# Fitting a minibinder to a bacterial AB hydrolase-1 domain protein

The surface we are looking at combined helices, strands and loops, with many nonpolar side chains among scattered charged ones. It belonged to our target, a bacterial AB hydrolase-1 domain-containing protein, and an 86-residue minibinder covered it with strands, loops and a helix of its own.

Here is the target: MAHLTRFFSMLVFMILTPCVDAKDNQMTSYTEQNVWQEIQQFLPEKYRLNSTNVPTEEWWDWNGNKLHLDTYRNPHAKIKVILFHGVGTNGRQMSLILGHPLAEKDYETIAVDMPGYGLTQVAATQTIRYEDWVQAGSDLIDAELAKDDRPIVLYGLSAGGMLTYHVASKNKKSKSNRWYDFFRYRV

And here is the starting binder: MKFKYFGSLLIVNPPDGDDRAVVGFPDEEKDEYNIYSTLDPDKPVSVIDLDTLEIEEPYFDDLPDELKFAVEVLVEIVKYLSEEEE

Structure prediction before any mutation:
């Protein structure tokens, strides 16, 4: 955990500020960001993304916004994994540390940039609350289940783990409060 | 909030399915990661020794296939993250 915590903290620190919010209103993908290309040389080899292992970038229309998704689609995977990033991070970081390694094990992964994080921009006049992030996560589950019936696993790192819990509790395809009691009991 | 969650939630698109999930918790005193199923929350289906990465799966074989897949994802995540501690 200490080694991963150092890598995770380093990635968060180096890309903590949103890459697109202050510099270039034309940037629409992680692939087009010079900082992402430049940072690869400083990452341990196992985390490096290149033209053969970079995730696919998708835009998902949600509630009048466009949310960025990093994906490793695999129709043969038995399960789909939705990855929720933590505070001060983004979906590309989740792809680096989890999405890509899982994809090499033939899982399908979807890492979302929540509103105001990564490439998911919101207007300065919009108010986005935590409850909106919970709703976005729930709606993302519904969107994925509309594509096929495969089971969906939610995974969140750090604060994203709390979001996972709240998303699961809100989504109507999760029909029991027993998860709330089970989860709270283990606190 | 002090938690690090390795959480897994299985969602099935059923007409009338029951809640099904696996959830993992670290046990810092034993240096273990314990994976539970909501089918029987009182006993872990898999236990990972975080020092050796050896896995005991006392109740894994009893799980329905979709929960087995979810446990396998969670196990892979823990192994991957634990290998970076050196």
């Amino acid at each position: 955990m200490a080694h991963l915590t150092r890598f995770f903290s380093m990635l968060v620190f180096m890309i903590l500020t949103p890459c697109v919010d202050a510099k270039d209103n034309q940037m629409t993908s992680y692939t087009e960001q010079n900082v992402w290309q430049e940072i690869q040389q400083f990452l341990p080899e196992k985390y490096r993304l290149n033209s053969t292992n970079v995730p696919t970038e998708e835009w998902w229309d949600w509630n009048g916004n466009k949310l960025h998704l990093d994906t490793y689609r695999n129709p043969h995977a038995k399960i789909k994994v939705i990855l929720f990033h933590g505070v001060g991070t983004n979906g590309r970081q989740m792809s680096l540390i989890l999405g890509h390694p899982l994809a090499e094990k033939d899982y399908e992964t979807i890492a979302v940039d929540m509103p105001g994080y990564g490439l998911t921009q919101v207007a300065a006049t919009q108010t986005i609350r935590y409850e909106d992030w919970v709703q976005a996560g729930s709606d993302l589950i519904d969107a994925e289940l509309a594509k096929d019936d495969r089971p969906i696993v939610l995974y969140g790192l750090s604060a994203g783990g709390m979001l996972t819990y709240h998303v699961a509790s809100k989504n109507k395809k999760s029909k029991s409060n027993r998860w709330y009691d089970f989860f709270r009991y283990r606190v | 909030m002090k938690f690090k969650y390795f959480g897994s939630l299985l969602i099935v698109n059923p007409p009338d399915g029951d809640d099904r999930a696996v959830v993992g918790f670290p046990d810092e005193e034993k240096d273990e990661y314990n994976i539970y199923s909501t089918l029987d929350p009182d006993k872990p289906v898999s236990v990972i020794d975080l020092d050796t990465l050896e896995i005991e799966e006392p109740y894994f074989d009893d799980l329905p296939d979709e929960l087995k897949f979810a446990v396998e994802v969670l196990v892979e995540i823990v192994k991957y993250l634990s290998e970076e501690e050196e």

Every structure and binding effect here was computed, and only experiments could confirm them. Mutations were always in the binder, and each step was compared with the best design so far.

## 1. F25->W

We began on the binder's second strand, where F25 lay against target F183 and R186. Modeling suggested that, upon F25->W, the binder lost affinity. No reliable pose emerged, so the contacts could not say why.

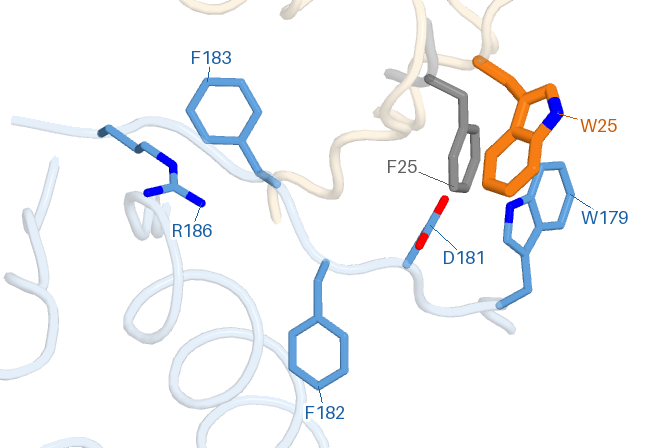
F25->W near target F182, F183 and R186, with the old side chain gray, the new one orange and target residues blue. Each close-up shows one of several predicted models, with close polar atoms joined by dashes; some don't hold up in repeat predictions, and the text doesn't count them.

## 2. S8->L + Y80->S

Binder S8, on the first strand, grazed target L154, while Y80, on the helix, rested against target K46, Y47, I97 and P101. Our model estimated that the pair diminished binding. The pose was uncertain, and neither mutation could be singled out.

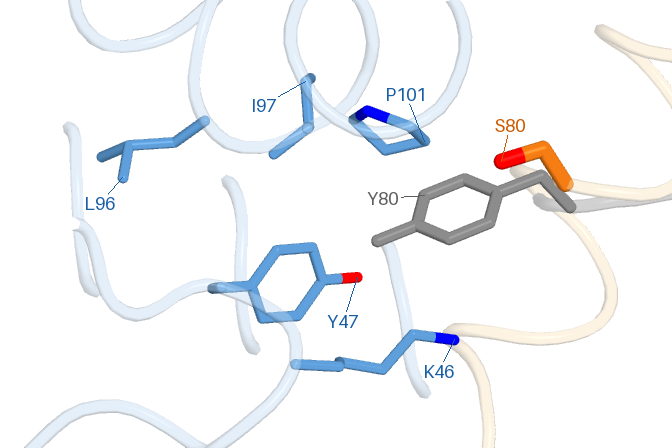
Y80->S, overlaid on the earlier pose, near target Y47, I97 and P101.

## 3. I11->K + D19->Q + L81->F

Binder I11 brushed target P151, I152 and S174. The binder's D19 lay against target K175 and hydrogen-bonded to S176, and its L81 touched target L98. Predicted affinity decreased. Losing an acid beside a lysine might have mattered, but with three mutations and no dependable pose, that was a guess.

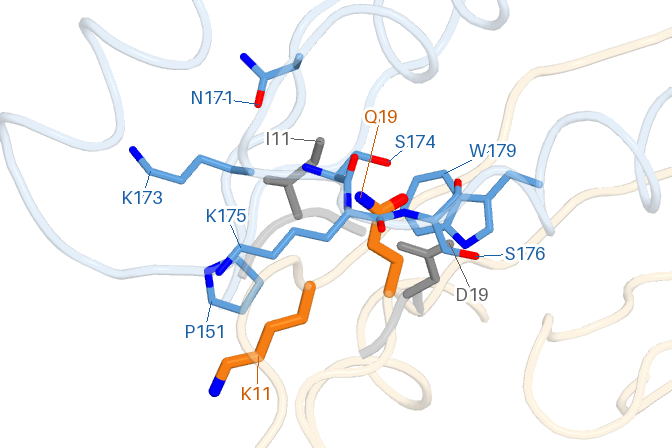
I11->K and D19->Q, overlaid on the earlier pose, near target P151, K175 and S176.

## 4. I11->L

Next, binder I11, with its light contacts around target I152, changed alone. After I11->L, the binder was expected to bind more loosely. Its placement was unclear, although isoleucine branches near the backbone and generally suits strands better than leucine.

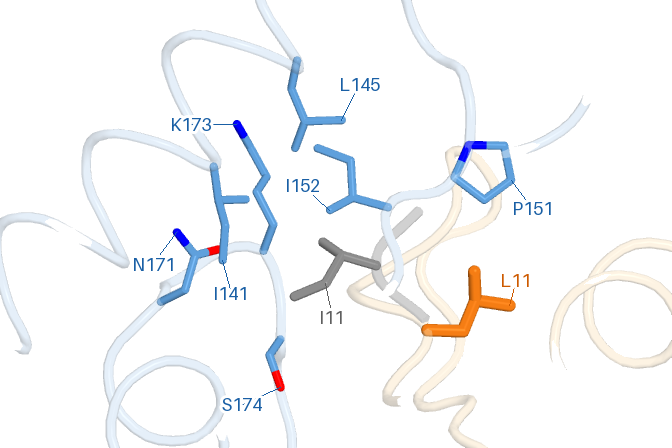
I11->L, overlaid on the earlier pose, near target P151, I152 and S174.

## 5. S8->L + D16->I

Binder S8 and D16 only skimmed target L154 and K175, respectively. The predicted change in binding was a decrease, again without a trustworthy pose. S8->L had now appeared in two setbacks, which made it a suspect, though it was never tested alone.

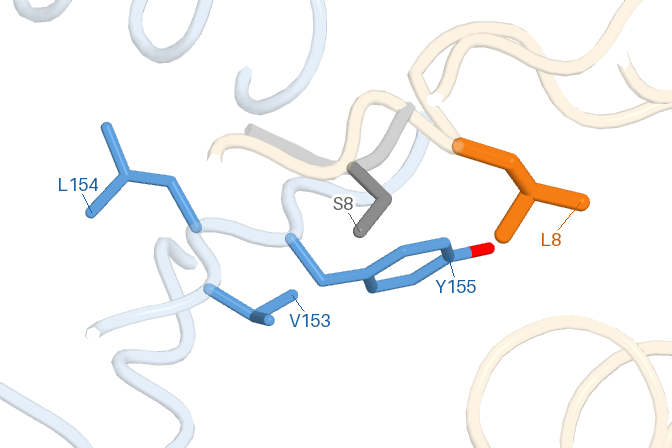
S8->L, overlaid on the earlier pose, near target V153, L154 and Y155.

## 6. F3->M + P14->F

Neither of these binder loop residues touched the target consistently. Modeling suggested that the binder lost affinity. With no settled pose, the contacts offered no explanation; perhaps proline had been holding its loop in shape.

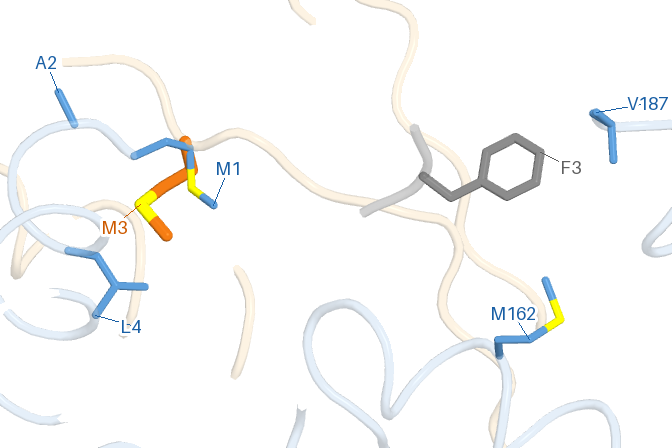
F3->M, overlaid on the earlier pose, near target M1, L4 and M162.

## 7. M1->I + P41->T

Binder M1 had no lasting contact, while P41 leaned on target F182 and hydrogen-bonded through its backbone to R186. Our model estimated that binding hardly changed, so the starting design stayed.

The new T41 kept target F182 but dropped the hydrogen bond. Elsewhere, binder L10 gained a backbone bond with target L154, while binder L9 left target W179. Gains and losses may have canceled.

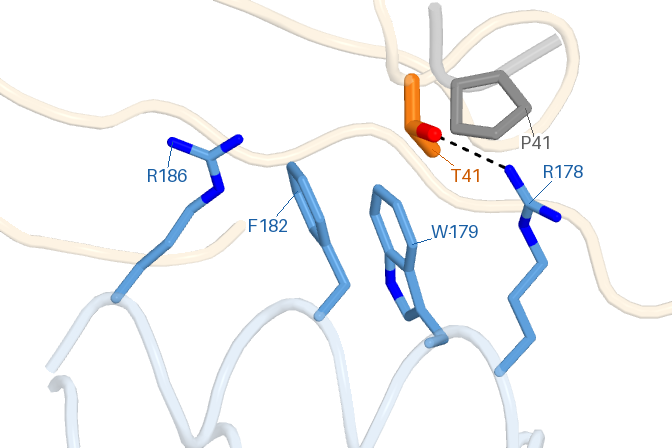
P41->T near target F182 and R186.

## 8. L9->M + F25->W + Y36->Q

The binder's L9 touched target W179, its F25 touched target F183 and R186, and its Y36 touched target F182 and R186. Predicted affinity was roughly maintained. F25->W had fared worse alone, and the uncertain pose could not explain the difference.

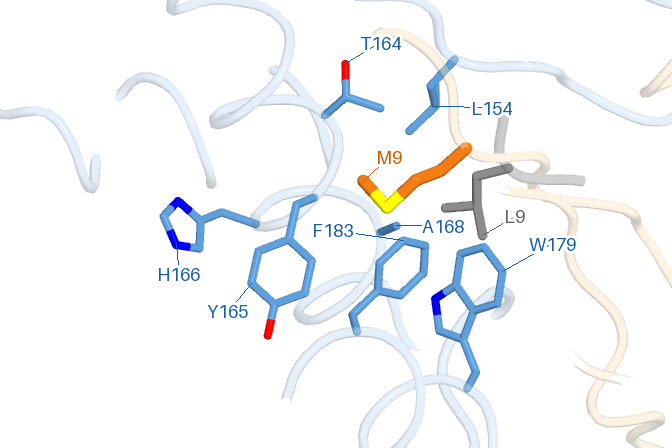
L9->M near target T164, Y165 and W179.

## 9. Y5->V + E84->K + E85->W

Binder Y5 grazed target Y155, binder E84 hydrogen-bonded to target H3, and binder E85 touched target M1. Afterward, the binder was expected to bind much as before. No firm pose emerged, but tolerating a charge reversal hinted that E84's acid was dispensable.

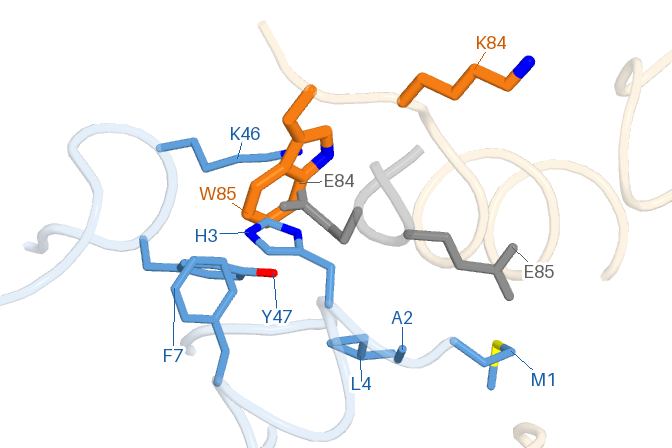
E84->K and E85->W, overlaid on the earlier pose, near target M1, H3 and K46.

## 10. I11->Y

Binder I11, still lightly touching target P151, I152 and S174, became aromatic. The computed change in binding was a decrease, with the pose unresolved. Lysine, leucine and tyrosine had all appeared in setbacks, suggesting a preference for isoleucine's shape.

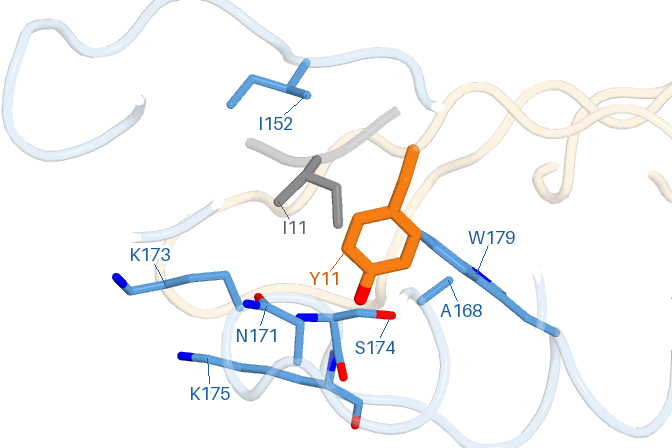
I11->Y, overlaid on the earlier pose, near target I152, S174 and W179.

## 11. R20->S + E86->R

Binder R20 brushed target W179, and E86 had no regular partner. Modeling suggested that the binder roughly retained its affinity. The pose was doubtful, but neither original side chain seemed to have contributed much.

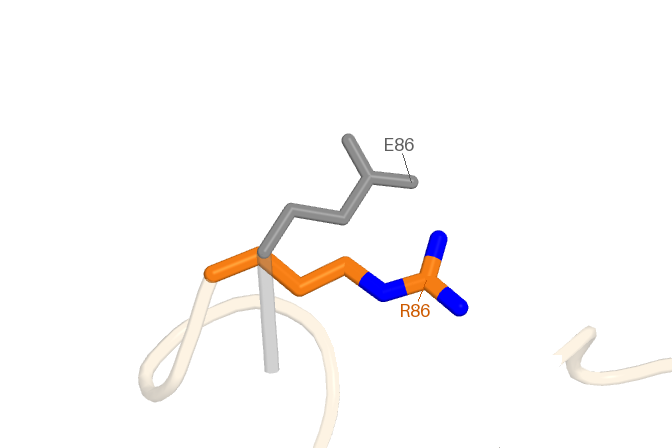
E86->R, with no target residue close enough to be drawn.

## 12. E84->F

Near the end of the binder's helix, E84 lay against target H3 and hydrogen-bonded to it. Our model estimated that E84->F boosted binding, making this the best design so far.

The new ring settled on target P44, while binder F6 gained target M162 and binder Y80 gained target L98. Since lysine had brought no gain in step 9, the benefit plausibly came from adding nonpolar surface more than from removing the acid.

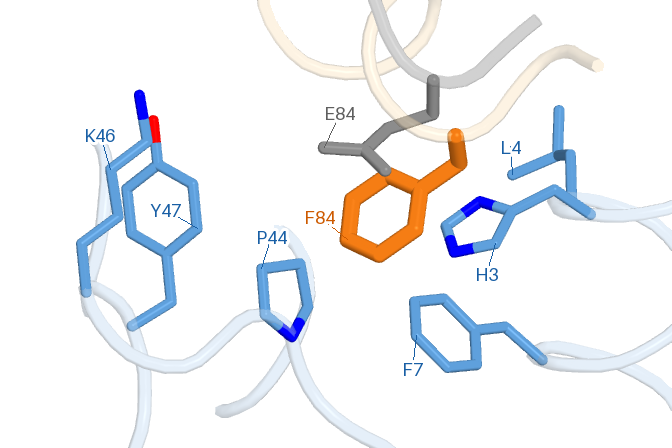
E84->F near target H3, P44 and Y47.

## 13. N13->V + E86->Y

Binder N13 touched target L145 and hydrogen-bonded to the backbone of D149, while binder E86 still had no steady partner. Predicted affinity increased, and both mutations were carried forward.

The new V13 only grazed target K173, but Y86 lay against target H3 and R6. Binder G7 gained a backbone bond to target Y155, and binder F6 lost contacts. Valine suits strands and tyrosine offers a broad face, so either could have helped.

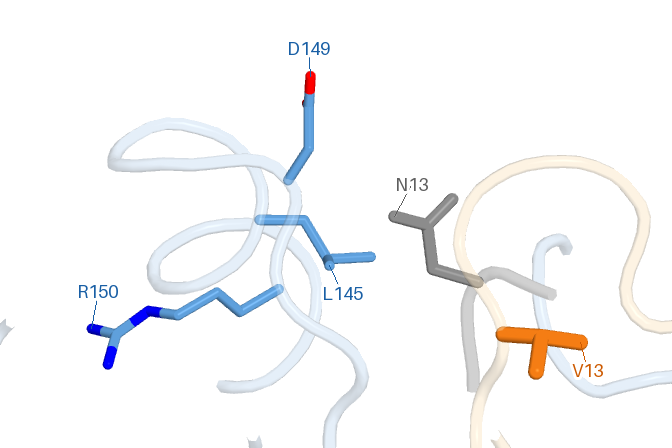
N13->V near target L145, D149 and R150.

## 14. R20->I + T38->E + P41->Q

Binder R20 now had no consistent contact, and T38 touched target W179 and F182. Binder P41 rested on target F182, with a backbone bond to R186. After these mutations, the binder was predicted to bind far tighter, and all three were kept.

The new I20 found no partner, E38 kept only target W179, and Q41 preserved proline's contacts. Farther away, binder I11 gained target T164 and binder V73 gained target L102, while G7 lost its bond. The binder may have seated better overall, but the local contacts did not explain so large a gain.

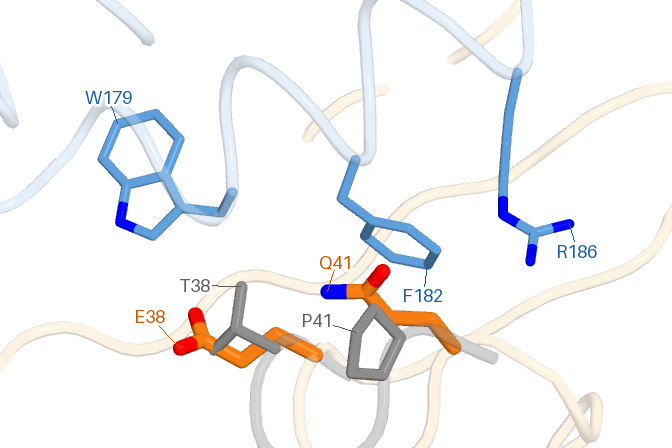
T38->E and P41->Q near target W179, F182 and R186.

## 15. F25->H

Binder F25 now lay against target F183, R186 and V187. The computed change in binding was essentially none, and phenylalanine stayed. Histidine kept only target R186 but added a hydrogen bond to its backbone, which may have offset the lost nonpolar contact.

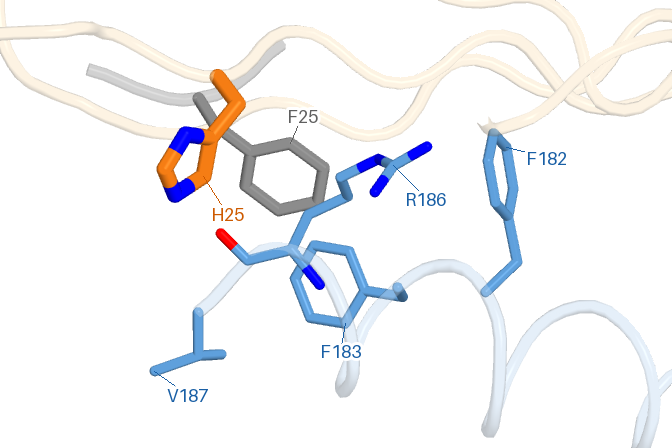
F25->H near target F183, R186 and V187.

## 16. I11->L + E66->S

By now, binder I11 paired backbones with target L154 and nestled among L154, T164, A168 and W179. Binder E66 touched target P151. Modeling suggested that the binder lost a great deal of affinity.

Leucine kept the backbone bond but no longer fitted against target L154 or T164, and S66 scarcely reached target P151. Binder V13 and V73 also lost contacts. Together with step 4, this pointed to side-chain shape at position 11, though E66->S may have shared the cost.

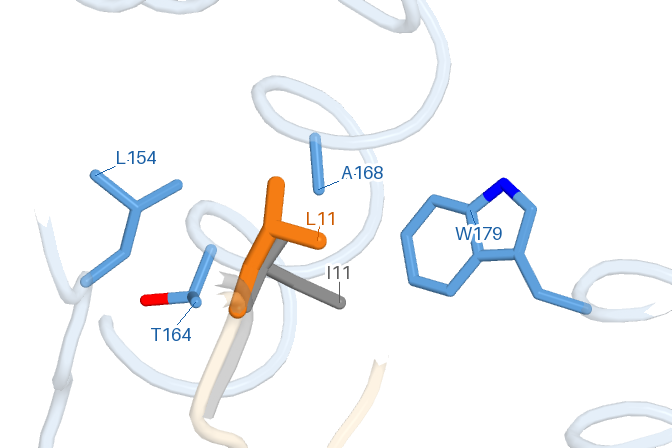
I11->L near target L154, T164, A168 and W179.

## 17. L10->G + Q41->P

Binder L10 lay across target V153 and Y155, while Q41 touched target F182 and bonded through its backbone to R186. Our model estimated that the pair sharply diminished binding.

Proline preserved glutamine's contacts, but G10 merely brushed target L154, and binder I11 lost target T164. Glycine probably removed packing and loosened the strand, although Q41->P also undid part of step 14.

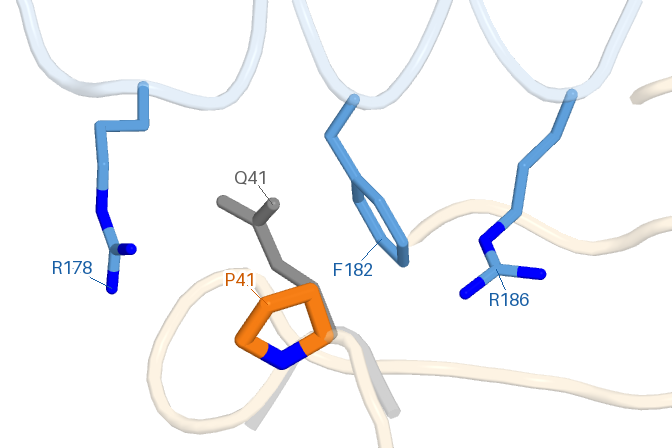
Q41->P near target R178, F182 and R186.

## 18. V73->A + Y80->S

On the binder's helix, V73 touched target V81, L102 and Y107, and Y80 touched target Y47, I97 and P101. Predicted affinity increased, and both mutations were kept.

The backbones of binder A73 and F69 now hydrogen-bonded to target Y107, while S80 bonded to the backbone of target I97 and retained P101. Binder L81 reached target L157, although L10 lost target Y155. Smaller side chains may have let the helix sit closer. Y80->S had been part of a setback in step 2, so any benefit seemed to depend on context.

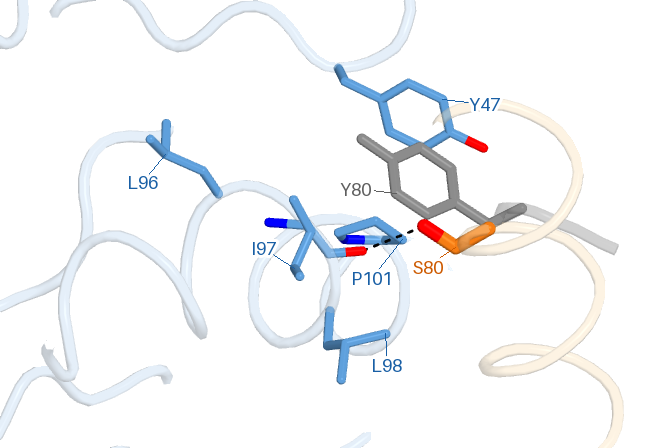
Y80->S near target Y47, I97 and P101.

## What this target wants from a binder

The best design overall came from step 18 and was predicted to bind far better than the start, in a well-defined pose. It carried N13->V + R20->I + T38->E + P41->Q + V73->A + Y80->S + E84->F + E86->Y.

Here is its sequence: MKFKYFGSLLIVVPPDGDDIAVVGFPDEEKDEYNIYSELDQDKPVSVIDLDTLEIEEPYFDDLPDELKFAVEALVEIVKSLSEFEY

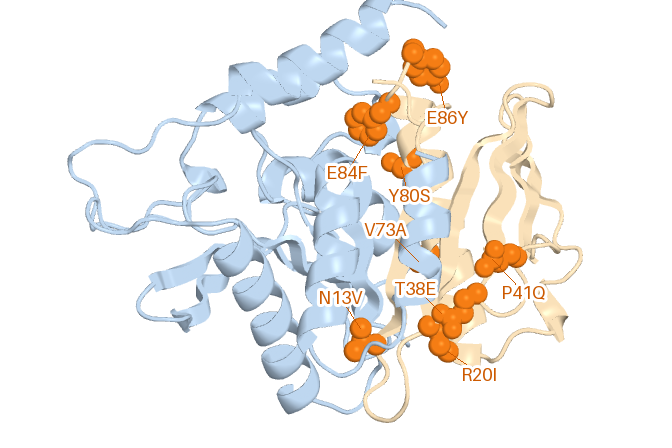
The whole final complex, with the target pale blue, the binder pale orange and side chains that differ from the start as orange spheres.

The predictions favored a nonpolar binder strand at positions 9 to 13, with I11 and V13 pairing backbones with target L154 and I152, and isoleucine fitting against target T164 and A168. Binder A21, V23 and F25 covered target W179, F182 and F183, with histidine tolerated at 25.

On the binder's helix, they favored small residues together at 73 and 80, with I77 and L81 against target L98. The clearest single gain was an aromatic ring at 84, which finally lay against target L43, Y47 and I97. Binder acids D18, E38 and E83 formed salt bridges with target K175, R178 and K46, though their individual worth went untested.

The predictions argued against replacing binder I11, even with leucine, and against tryptophan alone at 25. More tentatively, since these came only in combinations, they disfavored leucine at 8 and glycine at 10.